Fitting a minibinder to a Nitrososphaera polyketide cyclase/dehydrase

A site that mixes greasy side chains with charged and polar ones poses a chemical problem: a binder must cover the hydrocarbon without stripping water from polar groups and leaving them unpaired. The target here, a polyketide cyclase/dehydrase from Nitrososphaera, offers such a site across its helices, strands and loops.

Target sequence: MEELHTTVVIDAPAFVVWNIIADFPKYPEWNPFILKINGELKINSRLEMEIKLANEKIVHDEFVVLDAETEREIAWGGKNGGNLFGVEHRLTIQPLAHNRVTFLQTARFGGDIVSLIARNLHPLLAKQLESMNMALKQRAEQSWKESPSGSNNNSSS

Starting minibinder, 76 residues: MSRRTRRYERRRRARIIRAADRLLRPLRRSRRMAARGITVDLSEAYAGAGGYLPQLMSRDDLIDTLEEQKAALEAQ

This is the structural model for those sequences.
Amino acid sequence: MEELHTTVVIDAPAFVVWNIIADFPKYPEWNPFILKINGELKINSRLEMEIKLANEKIVHDEFVVLDAETEREIAWGGKNGGNLFGVEHRLTIQPLAHNRVTFLQTARFGGDIVSLIARNLHPLLAKQLESMNMALKQRAEQSWKESPSGSNNNSSS
Amino acid sequence: MSRRTRRYERRRRARIIRAADRLLRPLRRSRRMAARGITVDLSEAYAGAGGYLPQLMSRDDLIDTLEEQKAALEAQ
Repeated sequence: MEELHTTVVIDAPAFVVWNIIADFPKYPEWNPFILKINGELKINSRLEMEIKLANEKIVHDEFVVLDAETEREIAWGGKNGGNLFGVEHRLTIQPLAHNRVTFLQTARFGGDIVSLIARNLHPLLAKQLESMNMALKQRAEQSWKESPSGSNNNSSS
Repeated sequence: MSRRTRRYERRRRARIIRAADRLLRPLRRSRRMAARGITVDLSEAYAGAGGYLPQLMSRDDLIDTLEEQKAALEAQ
């Protein structure tokens, strides 16, 4: 069991959610977990991230973009590929209905020590991913409601 | 349980224990140095760990977890 999945339903179309998750410079405005991302959203590009731990410490690390598919998916993983421990983090947008998507986050753990620490990591990471889910949901739904198209379709759908 | 399966499990356990020890050494040193007011950069130690590990577990929590689980594995 070396994967963690979270989901949230977002009442906005895929392009609205995509424009938020792909806009790396604006991450500090909304993301409670990934405070900053520097780098290009392009496969094999390096990303520099600032990430807030549960104890409020901020850590800097480097990642490599593994996947970038417009309005569908972004993925990144640890730069070194870690023989001891590694995480691949994937953000996926799945259409659910008109102007509604399921947003999935998948964290995949690998490496020699993963079995020793996964039990302790799963609750902490899940909490961080759910906080990100809720923040994304709020920002996307507010953005859609405030747009001309979203205002015209603002009935409960 | 076959001889091949038991041999695989022994080798797997040994690999995990060695990996834990490789990470524990610099983590423990960092804790000892911190008690003396000296901050040690763990970037190189975590490079082999990759991913989100330093973002999710403090040094001390990681030491405690690795020590506990390693000891449990050694008792098998």

All structures and binding outcomes here are computed predictions, not measurements. Each variant makes one edit to the parent, meaning the best design so far, and edited positions always belong to the binder.

A19, in the binder's first helix, rests against target D112. Is the A19->Y variant a better binder than the parent? No, it is predicted to be poorer, and the parent stays. No reliable bound arrangement emerges, so new contacts are unknown. A tyrosine ring may be too large for a space that suits a methyl group.

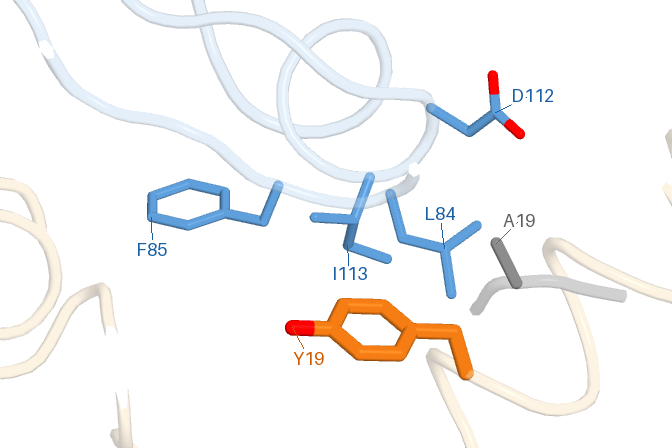
A19->Y, with the old side chain gray, the new one orange, and target L84, F85, D112 and I113 blue. Here and below, any dashes link polar atoms that lie close in one sampled model; only those that persist from model to model count as bonds in the text.

G50 lies in a binder loop and has no lasting contact with the target. What verdict describes the effect of G50->L on predicted binding? Decline. The variant cannot be placed with confidence. Glycine allows backbone angles that leucine disfavors, so the loop may need its flexibility or its small size.

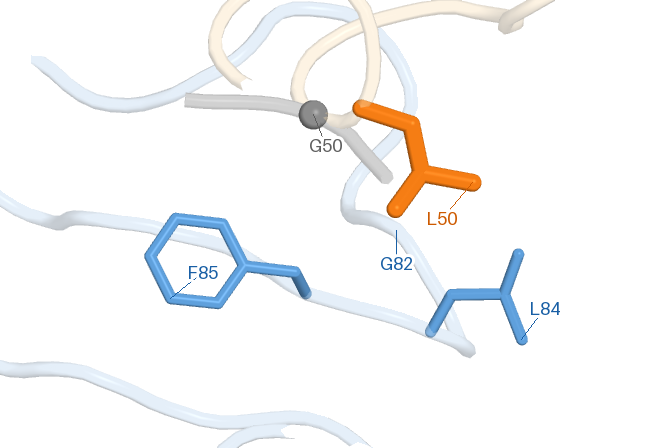
G50->L laid onto the parent's pose, near target G82, L84 and F85.

L56, in the binder's second helix, meets target L121 and L125. Does L56->F strengthen or weaken the complex? It is predicted to do neither, so leucine stays. In a shifted pose, F56 contacts target L53, I117, N120, L121 and L124, but binder A49 loses its backbone hydrogen bond with target F85. Gains and losses may cancel.

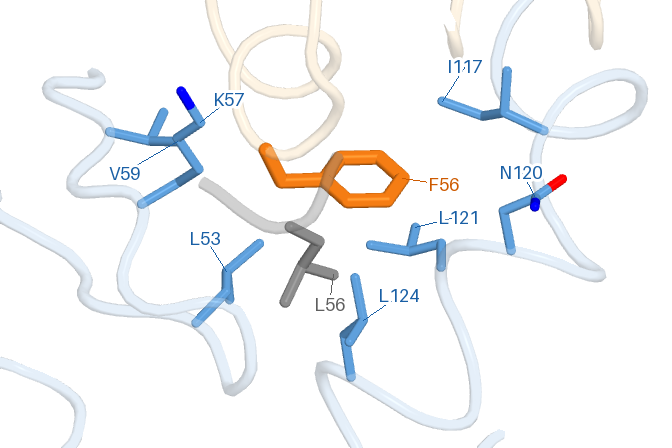
L56->F among target L53, I117, N120, L121 and L124.

Binder loop residue M57 lies against target N120 and L121. Following M57->E, how does the variant compare with the parent? It is predicted to bind worse, and its placement is uncertain. A likely cause is the cost of removing water from a carboxylate beside a leucine.

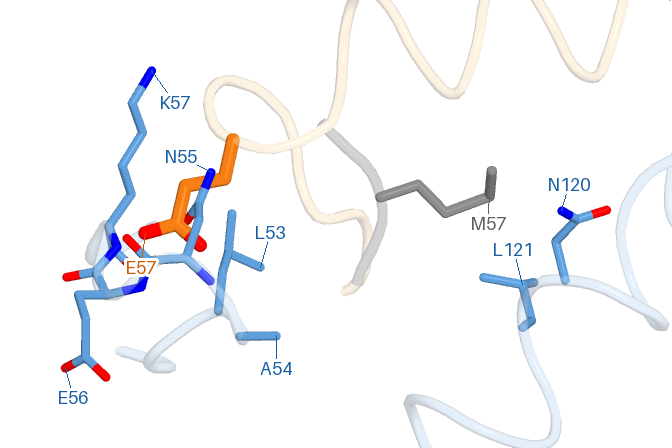
M57->E laid onto the parent's pose, near target L53, K57, N120 and L121.

Binder loop residue A47 only grazes target N80. Does A47->Y compromise recognition of the target? No, predicted recognition is about the same, and the parent stays. The tyrosine finds no steady partner, which suggests that its ring is accommodated without being useful.

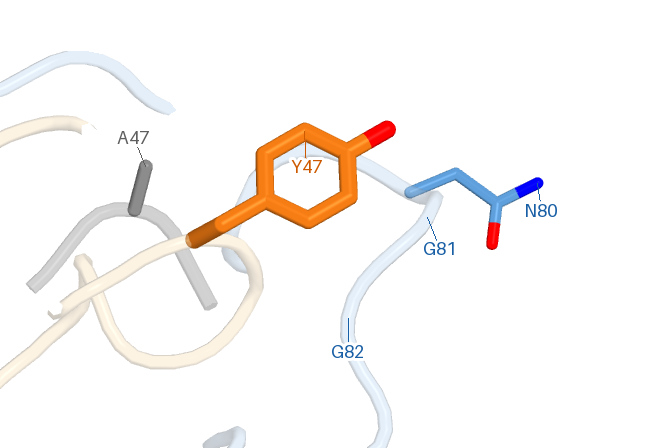
A47->Y near target N80, G81 and G82.

G51, in the second helix, lightly brushes target D61 and F63. Does G51->F make a better binder? No, the prediction is a poorer one. The ring makes no lasting contact, the pose moves, and hydrogen bonds from binder A49 to target F85 and binder Y52 to target W76 disappear. The added bulk probably displaces its neighbors.

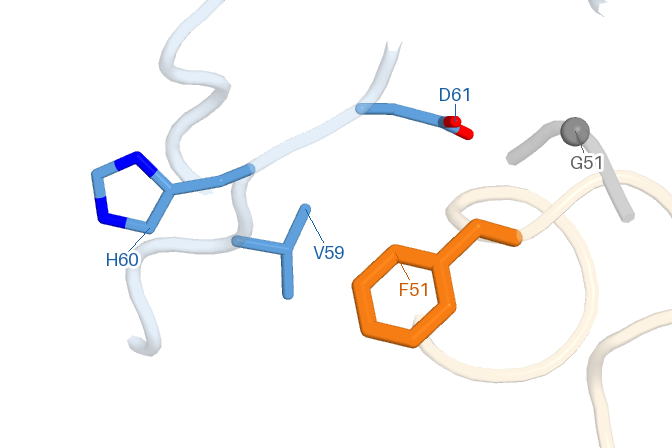
G51->F near target V59, H60 and D61, with the parent laid onto the new pose.

M57->V puts a short, branched side chain where methionine meets target N120 and L121. What happens to predicted binding? Decline. Valine only skims N120, and the backbone bond from binder A49 to target F85 is lost. Taken with the glutamate result, this suggests that the position needs both reach and nonpolar character.

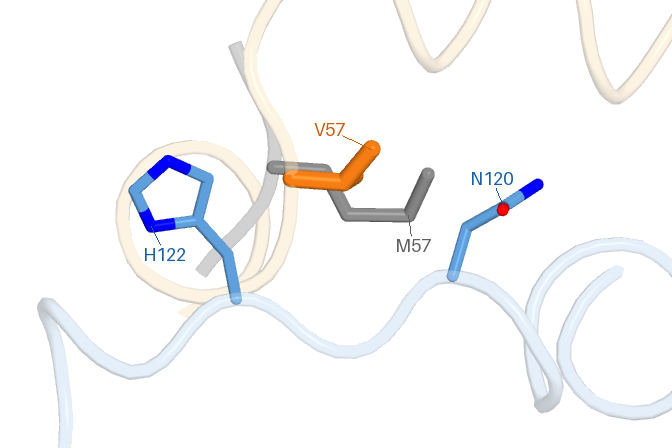
M57->V near target N120 and H122, with the parent laid onto the new pose.

L66, in the third helix, presses against target L116. Does L66->E strengthen or weaken the complex? It is predicted to weaken it greatly, leaving no dependable pose. The edit probably replaces a favorable pairing of leucines with an uncompensated charge.

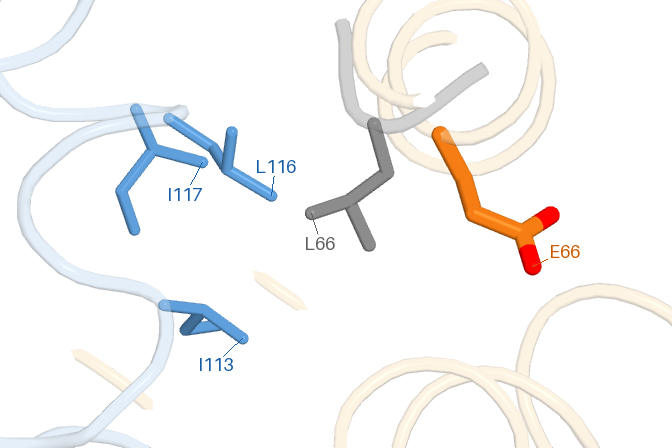
L66->E laid onto the parent's pose, near target I113, L116 and I117.

Y52, in the second helix, contacts target F33, I51, F63, V87 and H89, and hydrogen-bonds to W76 and H89. After Y52->H, how does binding compare with the parent's? It is predicted to be better, and this variant becomes the parent. Histidine hydrogen-bonds to target D61 and the backbone of G78 while touching F63, F85 and V87. The backbone bond with target F85 passes from binder A49 to G48. The smaller ring, able to donate and accept hydrogen bonds, may suit this partly polar patch.

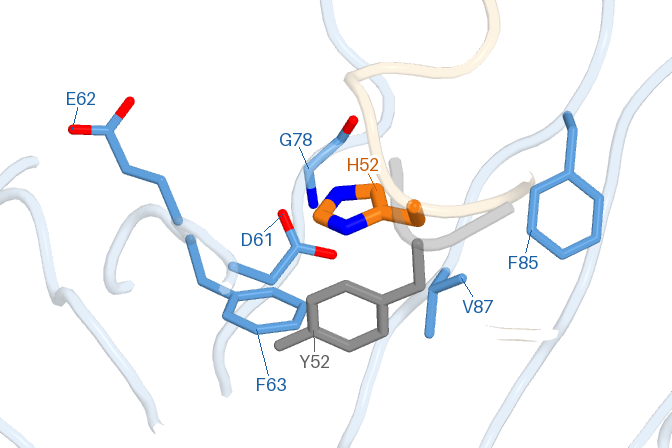
Y52->H among target D61, F63, G78, F85 and V87, with the parent laid onto the new pose.

Binder loop residue A49 now makes only glancing contact with target L84 and F85. Does A49->W compromise recognition? Yes, predicted recognition suffers severely. No trustworthy pose is found, plausibly because an indole cannot fit where the loop runs close to the target.

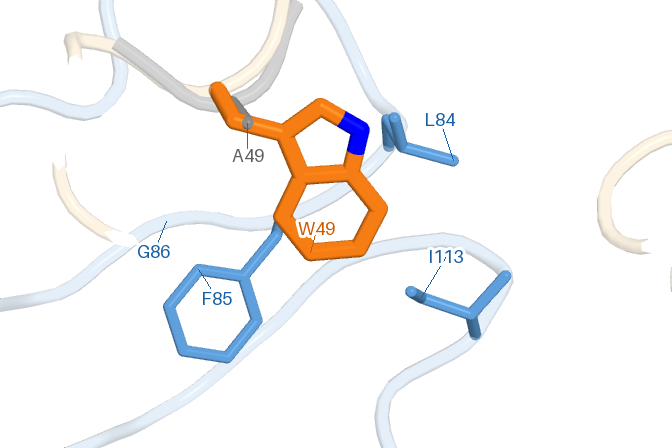
A49->W laid onto the parent's pose, near target L84, F85, G86 and I113.

In this parent, binder A47 just reaches target L84. Is the A47->G variant a better binder? No, it is predicted to be far poorer. Glycine has no steady contact, and binder G48 loses its backbone bond with target F85, although binder R22 gains a salt bridge to target D112. Since tyrosine is tolerated here in the earlier parent, the trouble may be a loosened backbone.

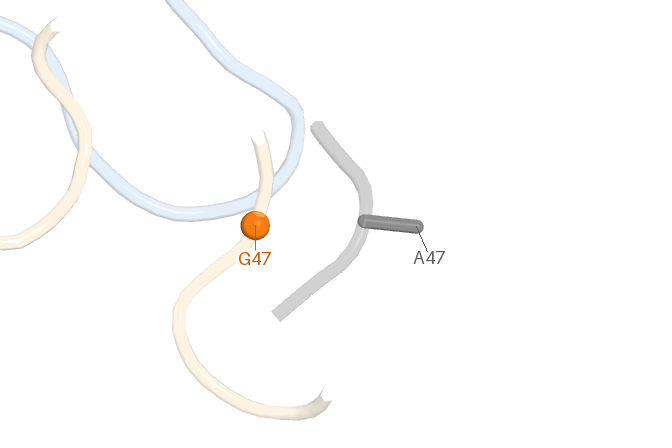
A47->G, with no target residue close enough to be drawn.

Q55, in the second helix, sits against target V59 and D61. Which word sums up the predicted change in binding from Q55->E? None, so glutamine stays. The pose shifts, and glutamate contacts target K57 and V59, with a backbone hydrogen bond to target N55. The nearby lysine may help make the charge tolerable.

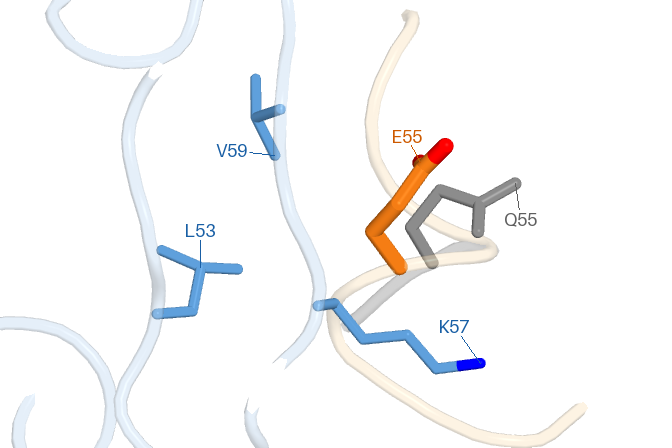
Q55->E near target L53, K57 and V59, with the parent laid onto the new pose.

Binder loop residue Y46 has no consistent partner on the target. Does Y46->F strengthen or weaken the complex? It is predicted to strengthen it greatly, and the edit is carried forward. F46 meets target F85 in a shifted pose, while binder A19 and L23 reach target I113. Losing the hydroxyl may let the ring settle against a nonpolar surface, though the wider rearrangement could matter as much.

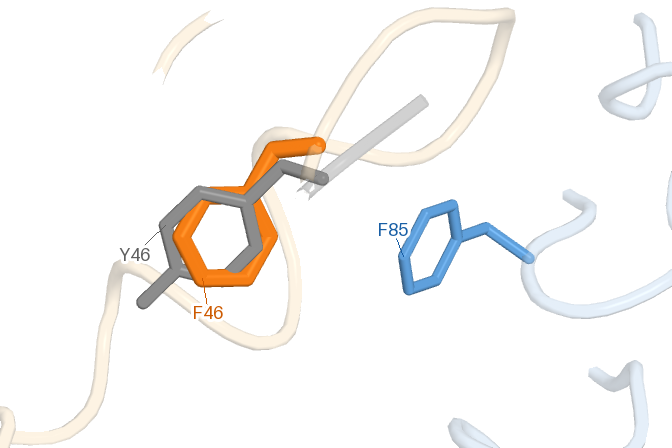
Y46->F beside target F85, with the parent laid onto the new pose.

Binder L56 now nestles among target L121, L124, L125 and Q128. Following L56->T, how does the variant compare with the parent? It is predicted to bind far worse. Of those partners threonine keeps only L124, and binder F46 parts from target F85. Threonine seems too short and polar for this leucine cluster.

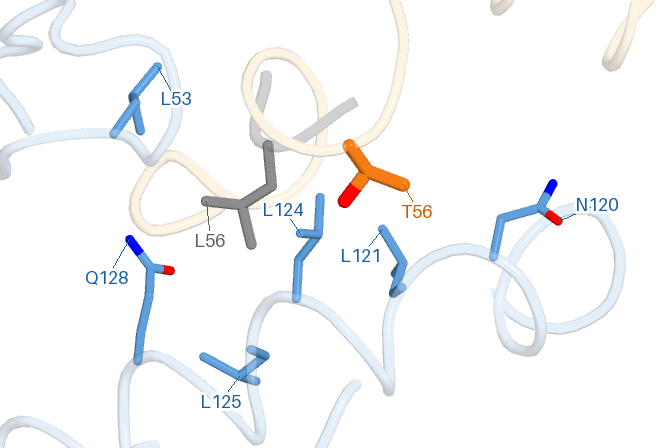
L56->T among target L121, L124, L125 and Q128.

T65, in the third helix, leans on target I117. Does T65->V compromise recognition? No, computed recognition is essentially unchanged, and threonine stays. Valine keeps I117 and adds target N120. The two side chains have similar shapes, so the hydroxyl appears to matter little.

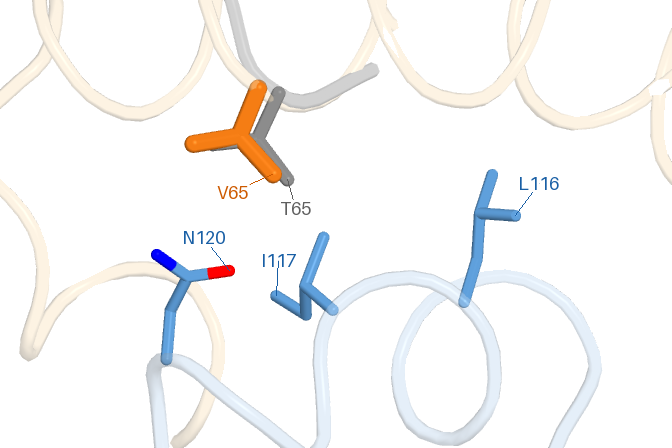
T65->V near target L116, I117 and N120.

R22, in the first helix, has only marginal contact with target L84. Does R22->N give a better binder? No, the two are predicted to be on par, and the parent stays. Asparagine has no regular partner, as might be expected at the interface's edge. Binder F46 loses target F85 here too, so that contact alone seems insufficient to explain the benefit of Y46->F.

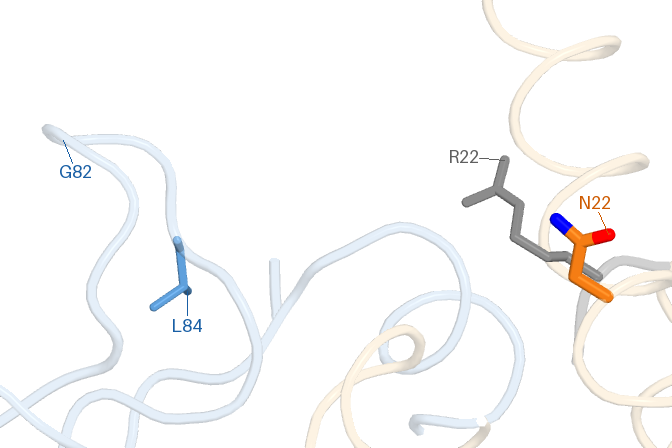
R22->N near target G82 and L84.

L56->I moves a branch in the side chain that meets target L121, L124, L125 and Q128. What is the predicted consequence for binding? Decline, and a steep one. The pose changes, and isoleucine lies against target L53, V59 and L84 instead. Isoleucine and threonine both branch at the beta carbon, unlike leucine and the phenylalanine tolerated earlier, so shape probably matters alongside hydrophobicity.

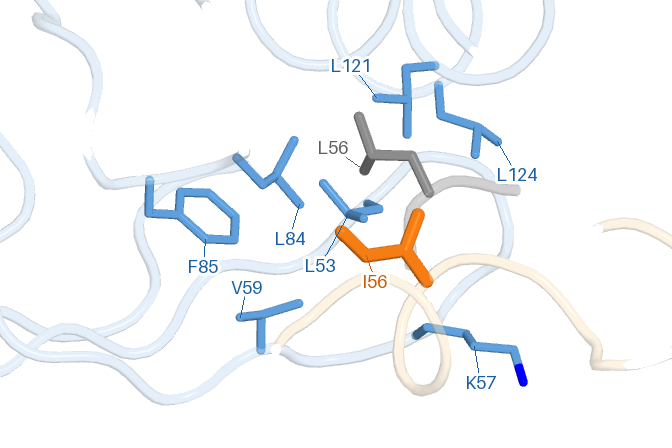
L56->I with target L53, V59, L84, L121 and L124.

L23, in the first helix, touches target I113. Does L23->F strengthen or weaken the complex? It strengthens the modelled complex, and this variant becomes the parent. Phenylalanine keeps I113 and adds target F85, which binder F46 gives up, while binder H52 regains target F63. The broader ring likely bridges two hydrophobic residues where leucine reaches one.

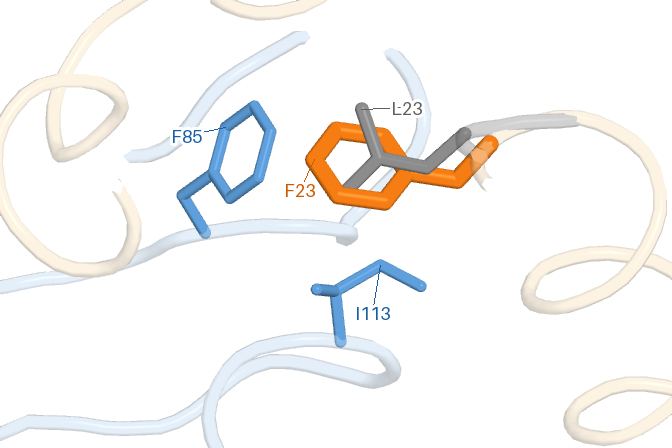
L23->F beside target F85 and I113.

F23->R places a charged side chain where the ring meets target F85 and I113. How does this variant compare with the parent? It is expected to bind far worse, and phenylalanine stays. No convincing pose is found. The guanidinium group probably costs too much to bury against these nonpolar residues, even with target D112 nearby.

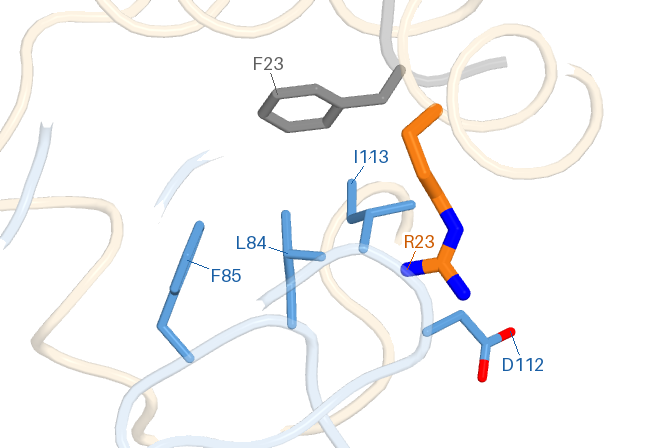
F23->R near target L84, F85, D112 and I113.

The best design overall carries Y52->H, Y46->F and L23->F. It is predicted to bind far better than the starting design, and its interface is modelled with confidence.

Final sequence: MSRRTRRYERRRRARIIRAADRFLRPLRRSRRMAARGITVDLSEAFAGAGGHLPQLMSRDDLIDTLEEQKAALEAQ

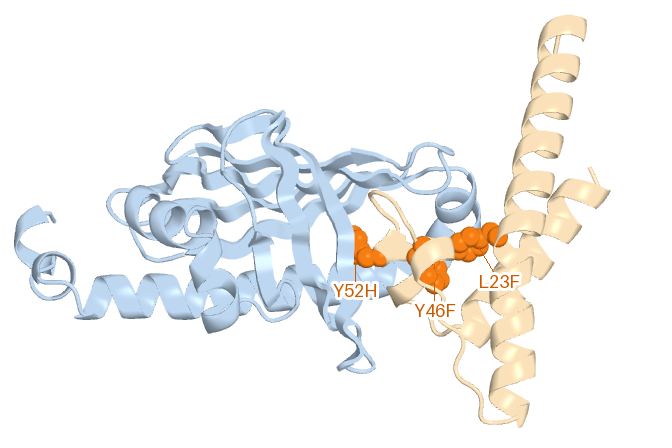
The whole final complex, with the target pale blue, the binder pale orange, and the edited side chains F23, F46 and H52 as orange spheres.

The predictions favor a binder that covers this target's hydrophobic surface with well-fitted nonpolar side chains. They prefer phenylalanine at binder position 23 against target F85 and I113, leucine at 56 against target L121 and L124, a long methionine at 57 beside target I117, N120 and L121, and leucine at 66 against target L116 and I117. Phenylalanine is strongly favored over tyrosine at 46, although the final contacts do not explain why.

For the polar part of the site, they favor histidine at binder position 52, hydrogen-bonded to target D61, which also pairs with the binder's backbone at 50 through 52. Binder R15 forms a salt bridge with target D112, and binder L53 contacts target V87, V114 and L125, but no variant tests either. Binder positions 22, 55 and 65 tolerate the edits tried.

The predictions argue against bulky side chains at binder positions 19, 49, 50 and 51, glycine at 47, beta-branched residues at 56 and 57, and charge at the hydrophobic contacts made by 23, 57 and 66.